# Shaping a minibinder for SpoVG

The starting design is a 91-residue minibinder that lays two helices against its target, the septation regulator SpoVG from Staphylococcus.

Target sequence: MKVTDVRLRKIQTDSRMKALVSITLDEAFVIHDLRVIEGNSGLFVAMPSKRTPDGEFRDIAHPINSEMRQEIQDAVMKVYDETDEVIPDKNASSDVTEESDEA

Starting design: SHMARQENLLGEFHEANYTLDALLKKYRGRKKRMVKALSNTSYDAFGMLDKVRMKADKMSDRALDRDIRAVARAMKATKKALPALIKKLNQ

Modelled complex:
């Protein structure tokens, strides 16, 4: 199984979540809402997750072996390194200012 | 199972980080820096989980259990610190 397309938007943000990603597998299947995360040892790709009815979080799609996980990471990081455009994080315009705490 | 343990740790990260990301958007200045410090710690623990998940299918059961426990300790520290942070932010 191969990643055949990567669509990625870099996000200007204060958090370590640096990009939103969609991938296409074997020219046939799209997975949305992957994320590029800045960890201490470098960037990595997080799988999409949602809250389950019991209140926990679960990946809604994930690789089941290290070879497929590496294929996804390599493909996404190649596009990440090639992408220069950064999209403003919409929460920056909605931040509540507490300037009385700090100047 | 190993997969179930990984999913449980993933859930702990997302539960804490859902709150932290919302707080990071809400505050500025000193309070934002307080939130960012704990948010960074939660993402560090997530990075530890990622490293385990990258090679889990090639790890022995004993090695995987050891490394999952290390991730769990890191995530527990973040989860424990979140109520104290919220209390300080409300002051």
């Amino acid at each position: 199984m191969k990643v055949t397309d990567v669509r990625l938007r870099k996000i200007q943000t204060d958090s370590r979540m640096k990009a939103l990603v969609s991938i296409t597998l074997d020219e046939a299947f799209v997975i949305h809402d992957l994320r590029v995360i800045e960890g201490n040892s470098g960037l990595f790709v997080a799988m999409p997750s949602k809250r389950t009815p019991d209140g926990e979080f679960r990946d809604i799609a994930h690789p089941i072996n290290s070879e497929m996980r590496q294929e996804i990471q390599d493909a996404v990081m190649k596009v990440y390194d090639e992408t220069d455009e950064v999209i403003p994080d919409k929460n920056a315009s909605s931040d509540v200012t507490e300037e009385s705490d700090e100047a | 199972s190993h997969m179930a343990r990984q999913e449980n740790l993933l859930g702990e990260f997302h539960e804490a980080n859902y709150t932290l990301d919302a707080l990071l958007k809400k505050y500025r200045g000193r309070k934002k820096r307080m939130v960012k410090a704990l948010s960074n710690t939660s993402y560090d623990a997530f990075g530890m989980l990622d490293k385990v998940r990258m090679k889990a299918d090639k790890m022995s059961d004993r090695a995987l259990d050891r490394d999952i426990r290390a991730v769990a300790r890191a995530m527990k520290a973040t989860k424990k610190a979140l109520p104290a942070l919220i209390k300080k932010l409300n002051q």

Helix 1 runs past the target's strand residues Ser49, Phe57 and Arg58. Helix 2 stretches from the target loop carrying Asp14 and Arg16, across a hydrophobic patch of Ile37, Phe44 and Ala46, to the target helix around Arg69.

Every structure and binding effect here is computed, not measured. Each trial alters the best design so far, called the template, and is compared with it. Replacements carry forward only when predicted binding improves.

## 1. M54W

Binder Met54, on helix 2, rests against target Arg69, Gln70 and Gln73. Tryptophan is predicted to be tolerated, leaving the template unchanged. The ring touches only Arg69, and binder Arg53 loses a backbone hydrogen bond to that residue, suggesting some latitude in how this region fits.

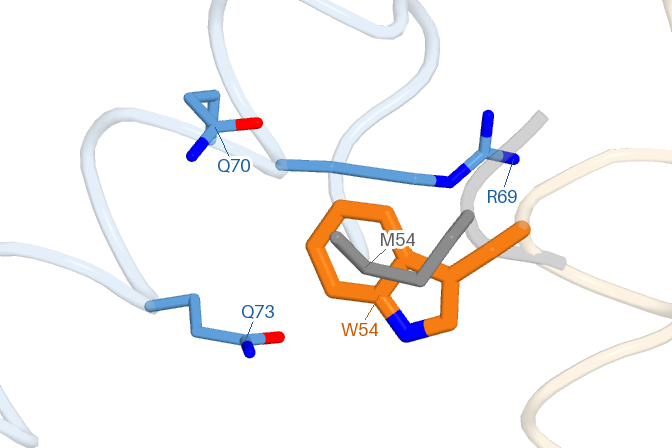
M54W, with the old side chain gray, the new one orange, and target Arg69, Gln70 and Gln73 blue. The close-ups each come from a single predicted structure, whose polar contacts are dashed; the text follows the consensus of the predictions, so the two can differ.

## 2. D21Q/K26W

On helix 1, binder Asp21 grazes target Ser15, while Lys26 has no lasting partner. Predicted affinity falls. The variant cannot be placed reliably on the target, and the sparse original contacts do not explain the loss.

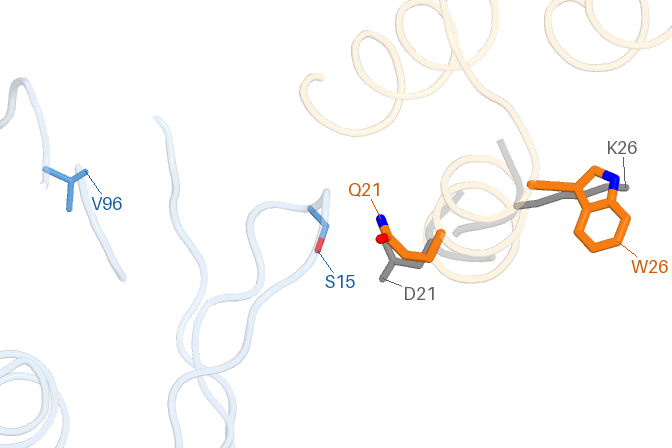
D21Q/K26W with target Ser15 and Val96.

## 3. M3Q/L24K

Also on helix 1, Met3 brushes target His62 and Leu24 leans on target Asp14 and Ser15. The pair is predicted to diminish binding, and no clear pose emerges. Lysine may fit the loop less snugly than leucine, though either replacement could be responsible.

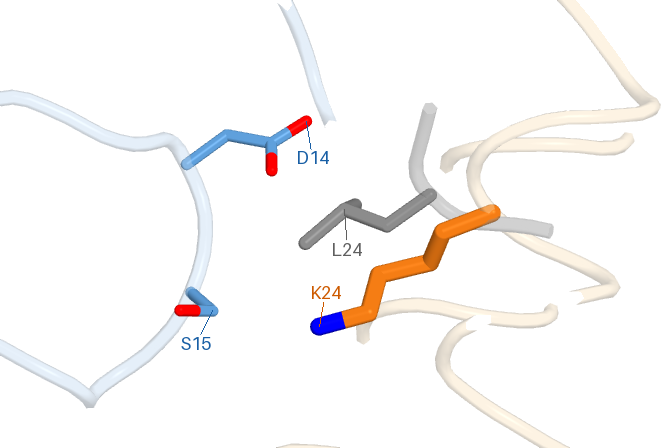
L24K beside target Asp14 and Ser15.

## 4. K32N/D44Y

Helix 2 forms salt bridges from Lys32 to target Asp14 and from Asp44 to target Arg16. Replacing both is predicted to be damaging. The new contacts are uncertain, but neutral side chains cannot keep these charge pairs, a plausible reason for the decline.

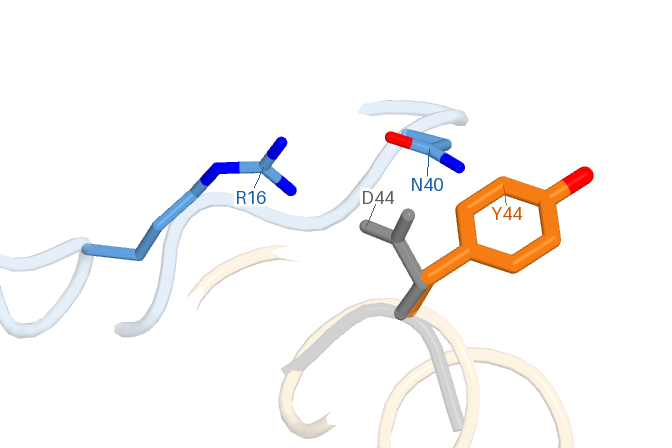
D44Y laid onto the template's pose, with target Arg16 and Asn40.

## 5. M3K/K36E

Binder Met3 lightly touches target His62, as Lys36 on helix 2 does target Asp14. With these replacements, predicted affinity falls and the binder's placement becomes doubtful. Glutamate may repel Asp14, although its effect cannot be separated from that of M3K.

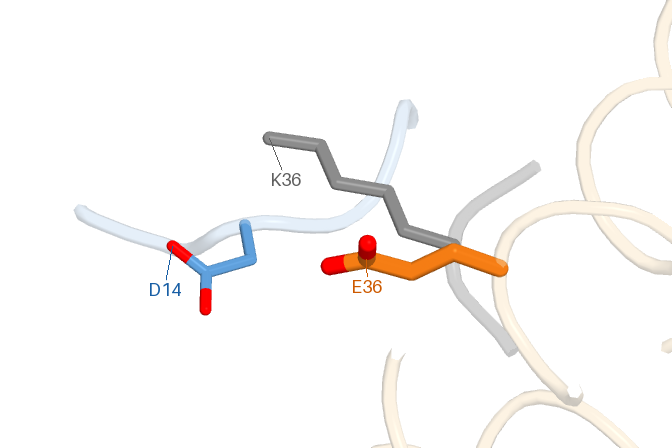
K36E near target Asp14.

## 6. K26I/N40K

The binder's Lys26 makes no steady contact, while its Asn40, on helix 2, lies against target Arg16. The combination is predicted to diminish binding. There is no dependable pose to inspect, but a lysine beside that arginine could bring charge repulsion.

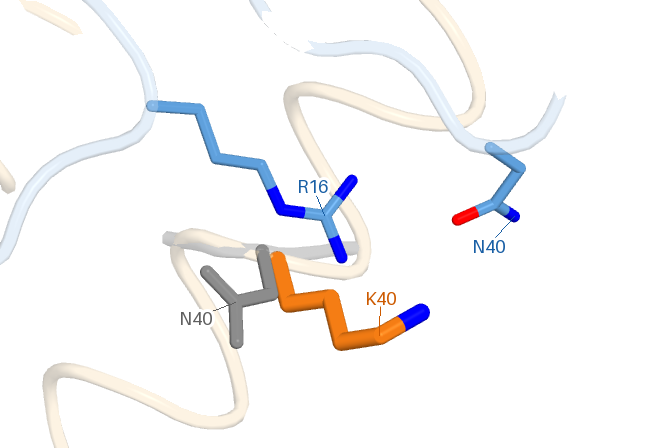
Binder N40K overlaid on the template's pose, with the target's Arg16 and Asn40.

## 7. R33S

Binder Arg33 sits on helix 2 without a persistent target partner. Predicted affinity holds about level, so the template stays. Serine finds no partner either, suggesting that this side chain contributes little to the interface.

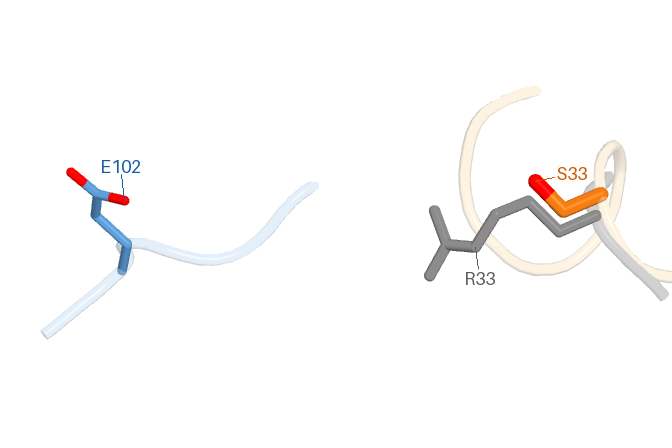
R33S with target Glu102.

## 8. G11I/M54Q

Gly11 on helix 1 just reaches target Phe57, and binder Met54 lies along the target helix. This pairing is predicted to be damaging and leaves the pose unresolved. Isoleucine may crowd Phe57, or glutamine may lack the nonpolar surface that methionine and tryptophan both offer.

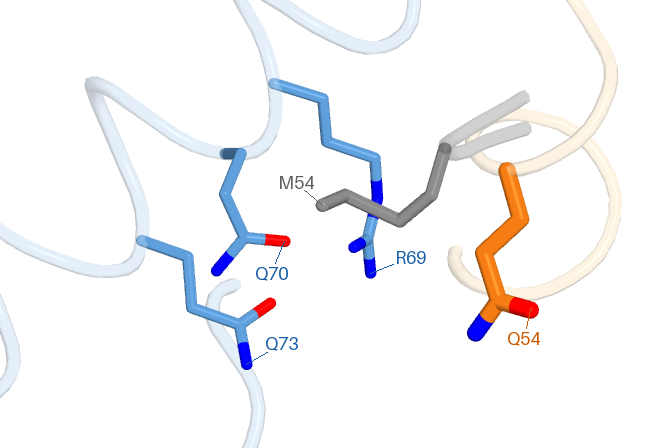
M54Q with target Arg69, Gln70 and Gln73.

## 9. L10K/R53P

Leu10 on helix 1 skims target Asp59. Binder Arg53 forms a salt bridge with that aspartate and a backbone hydrogen bond with target Arg69. Predicted affinity falls, with no trustworthy pose. Proline removes the charge and probably distorts helix 2, though L10K may also contribute.

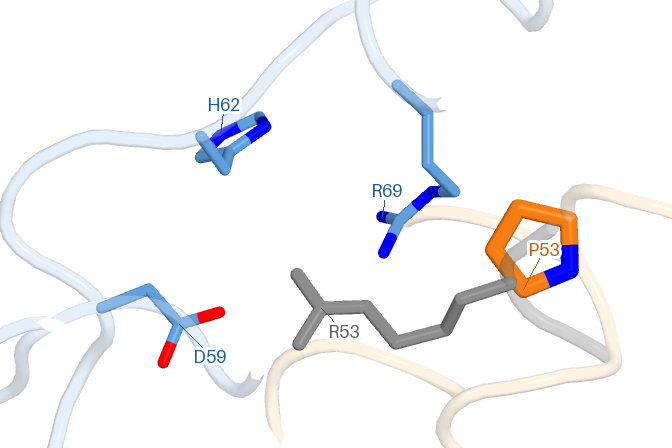
R53P with target Asp59, His62 and Arg69.

## 10. E12Q/R28M

Glu12 on helix 1 has no regular target contact, and Arg28, in the following binder loop, touches target Val96. Together the replacements are predicted to boost binding, and both enter the template.

Neither new side chain makes a steady contact. Elsewhere, binder Glu15 settles against target Phe57, while binder Arg53 loses its salt bridge to target Asp59. The benefit may be indirect, and neither replacement can claim it alone.

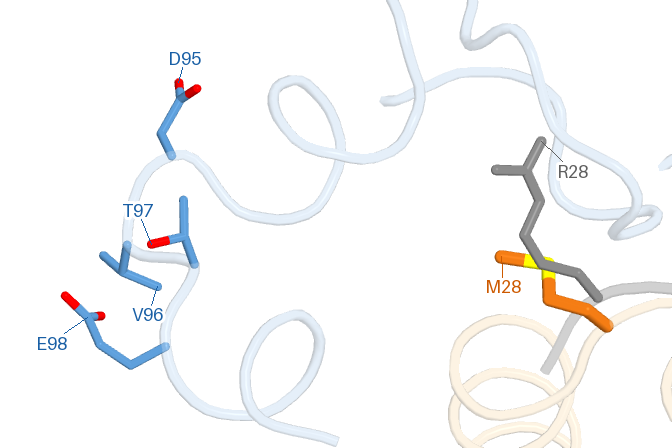
R28M with target Asp95, Val96, Thr97 and Glu98.

## 11. M48D

Binder Met48, on helix 2, does not consistently touch the target. With aspartate there, predicted affinity falls sharply and the pose is uncertain. Interface contacts do not explain this. Aspartate is a poor helix former and may upset the binder's own fold.

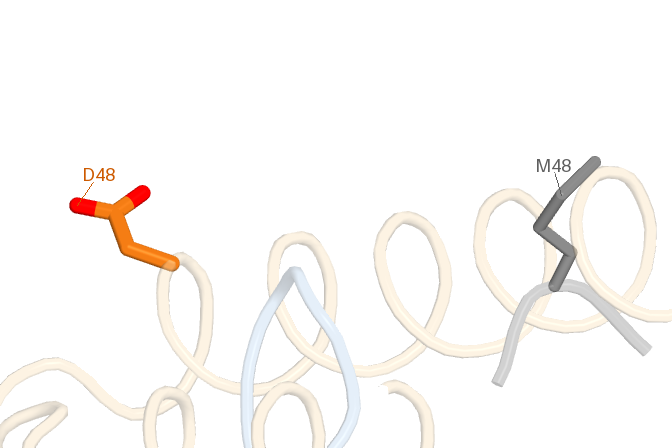
M48D laid onto the template's pose, with no target residue near enough to draw.

## 12. Y18D

Tyr18 on helix 1 rests against target Phe57. Aspartate is predicted to be highly advantageous and joins the template.

Binder Asp18 forms a salt bridge with target Arg35, which suggests that pairing this charge is worth more than the aromatic contact. Other helix 1 contacts shift too: Met3 settles onto target His62 and Glu7 hydrogen-bonds to the backbone of target Asp59, while His14 gives up its packing against target Ser49 and Phe57.

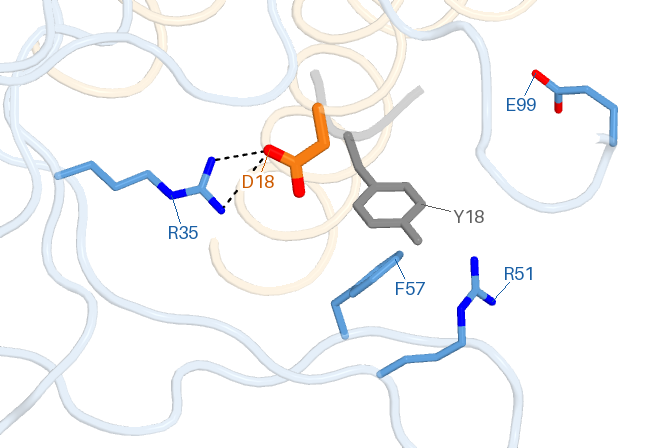
Y18D with target Arg35, Arg51, Phe57 and Glu99.

## 13. M3E/F46M

Binder Met3 now lies against target His62, and Phe46 on helix 2 covers target Ile37, Phe44 and Ala46. The pair is predicted to be tolerated but is not kept. Binder Glu3 adds a hydrogen bond to His62, while Met46 retains Ile37 and Phe44 but loses Ala46. Both changes may be harmless, or they may offset each other.

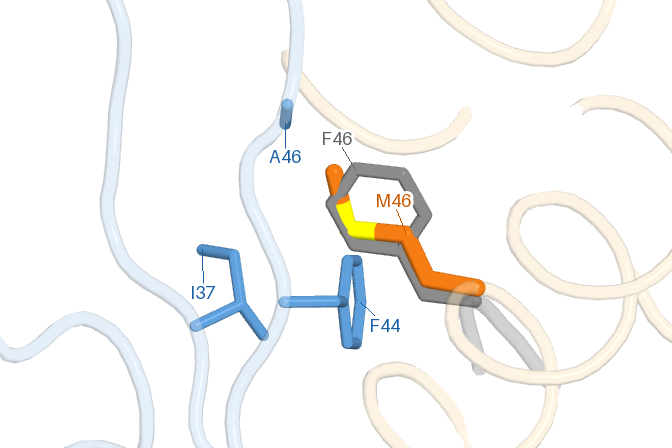
F46M with target Ile37, Phe44 and Ala46.

## 14. Y43Q/M54E

On helix 2, Tyr43 hydrogen-bonds to target Ser15 and presses on target Arg16 and Ile37, while Met54 meets target Arg69 and Gln70. Predicted affinity falls steeply, and no convincing pose remains. Trading two broad packing surfaces for polar groups is the likely cause, though each one's share is unknown.

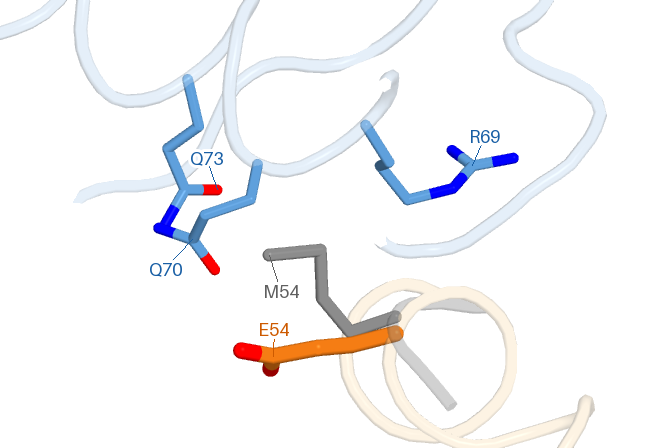
M54E superimposed on the template's pose, with target Arg69, Gln70 and Gln73.

## 15. D50M

Asp50 on helix 2 sits against target Phe44. Methionine is predicted to be severely damaging, and the binder cannot be positioned with confidence. The contact offers no explanation, since methionine usually suits an aromatic neighbor. Perhaps the longer side chain does not fit.

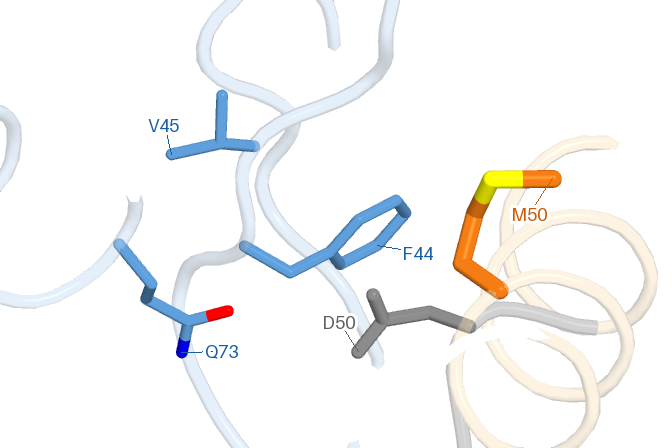
D50M with target Phe44, Val45 and Gln73.

## 16. Q12W

In the current template, binder Gln12 touches target Phe57. Tryptophan is predicted to diminish binding greatly. It finds no steady partner, binder Met3 loses its packing on target His62, and binder His14 returns to target Phe57. The bulky ring may undo the helix 1 arrangement that came with Asp18.

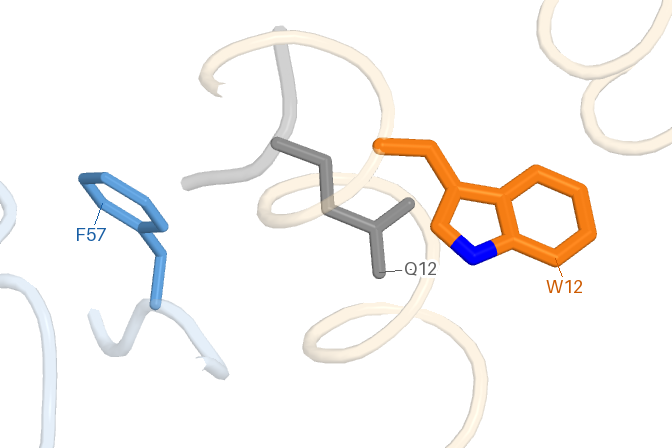
Q12W with target Phe57.

## 17. L10T/A22S

On helix 1, Leu10 now nestles against target Met47 and Ser49, while Ala22 has no lasting contact. Predicted affinity is essentially unchanged, and the template stands. Binder Thr10 only grazes target Met47 and Asp59, and Ser22 gains no partner, so leucine's packing appears dispensable.

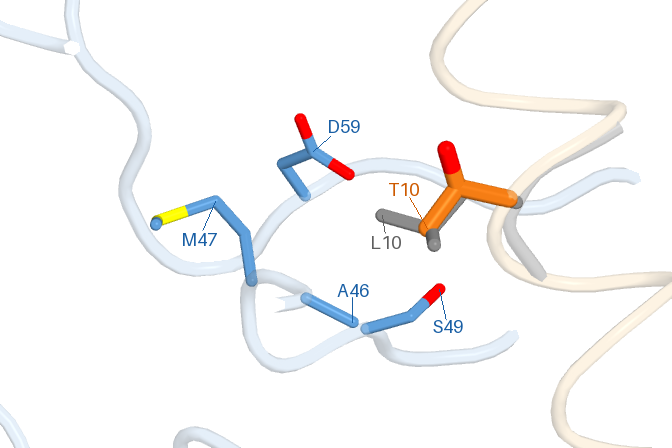
L10T with target Ala46, Met47, Ser49 and Asp59.

## What SpoVG wants from a binder

The best design is E12Q/Y18D/R28M, with predicted affinity far above that of the start.

Final design: SHMARQENLLGQFHEANDTLDALLKKYMGRKKRMVKALSNTSYDAFGMLDKVRMKADKMSDRALDRDIRAVARAMKATKKALPALIKKLNQ

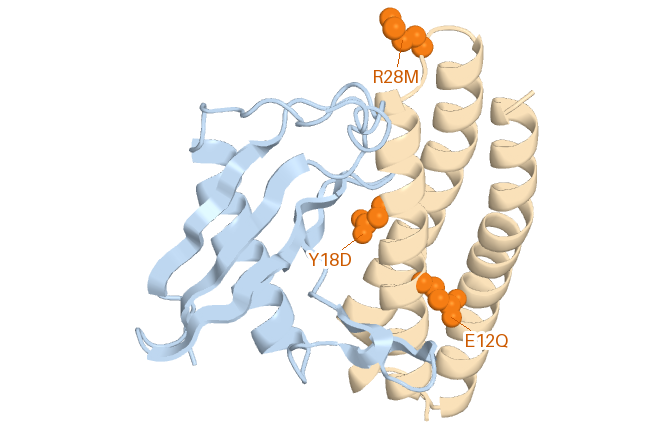
The final complex, with the target pale blue, the binder pale orange and the E12Q/Y18D/R28M side chains as orange spheres.

On helix 1, the predictions most clearly favor aspartate at position 18, paired with target Arg35. At binder position 12, beside target Phe57, they strongly prefer glutamine to tryptophan, although glutamine's advantage over glutamate appears only together with R28M.

On helix 2, they favor keeping Asp50 against target Phe44, and Met48 despite its lack of steady target contact. Paired replacements suggest, less firmly, keeping tyrosine at 43, phenylalanine or methionine at 46, and a large nonpolar side chain at 54. They also support retaining the salt bridges from binder Lys32, Asp44 and Arg53 to target Asp14, Arg16 and Asp59, respectively.

The clearest binder choices to avoid are tryptophan at 12, aspartate at 48 and methionine at 50. More tentatively, the predictions disfavor proline within helix 2, acidic residues facing target Asp14, and basic residues facing target Arg16.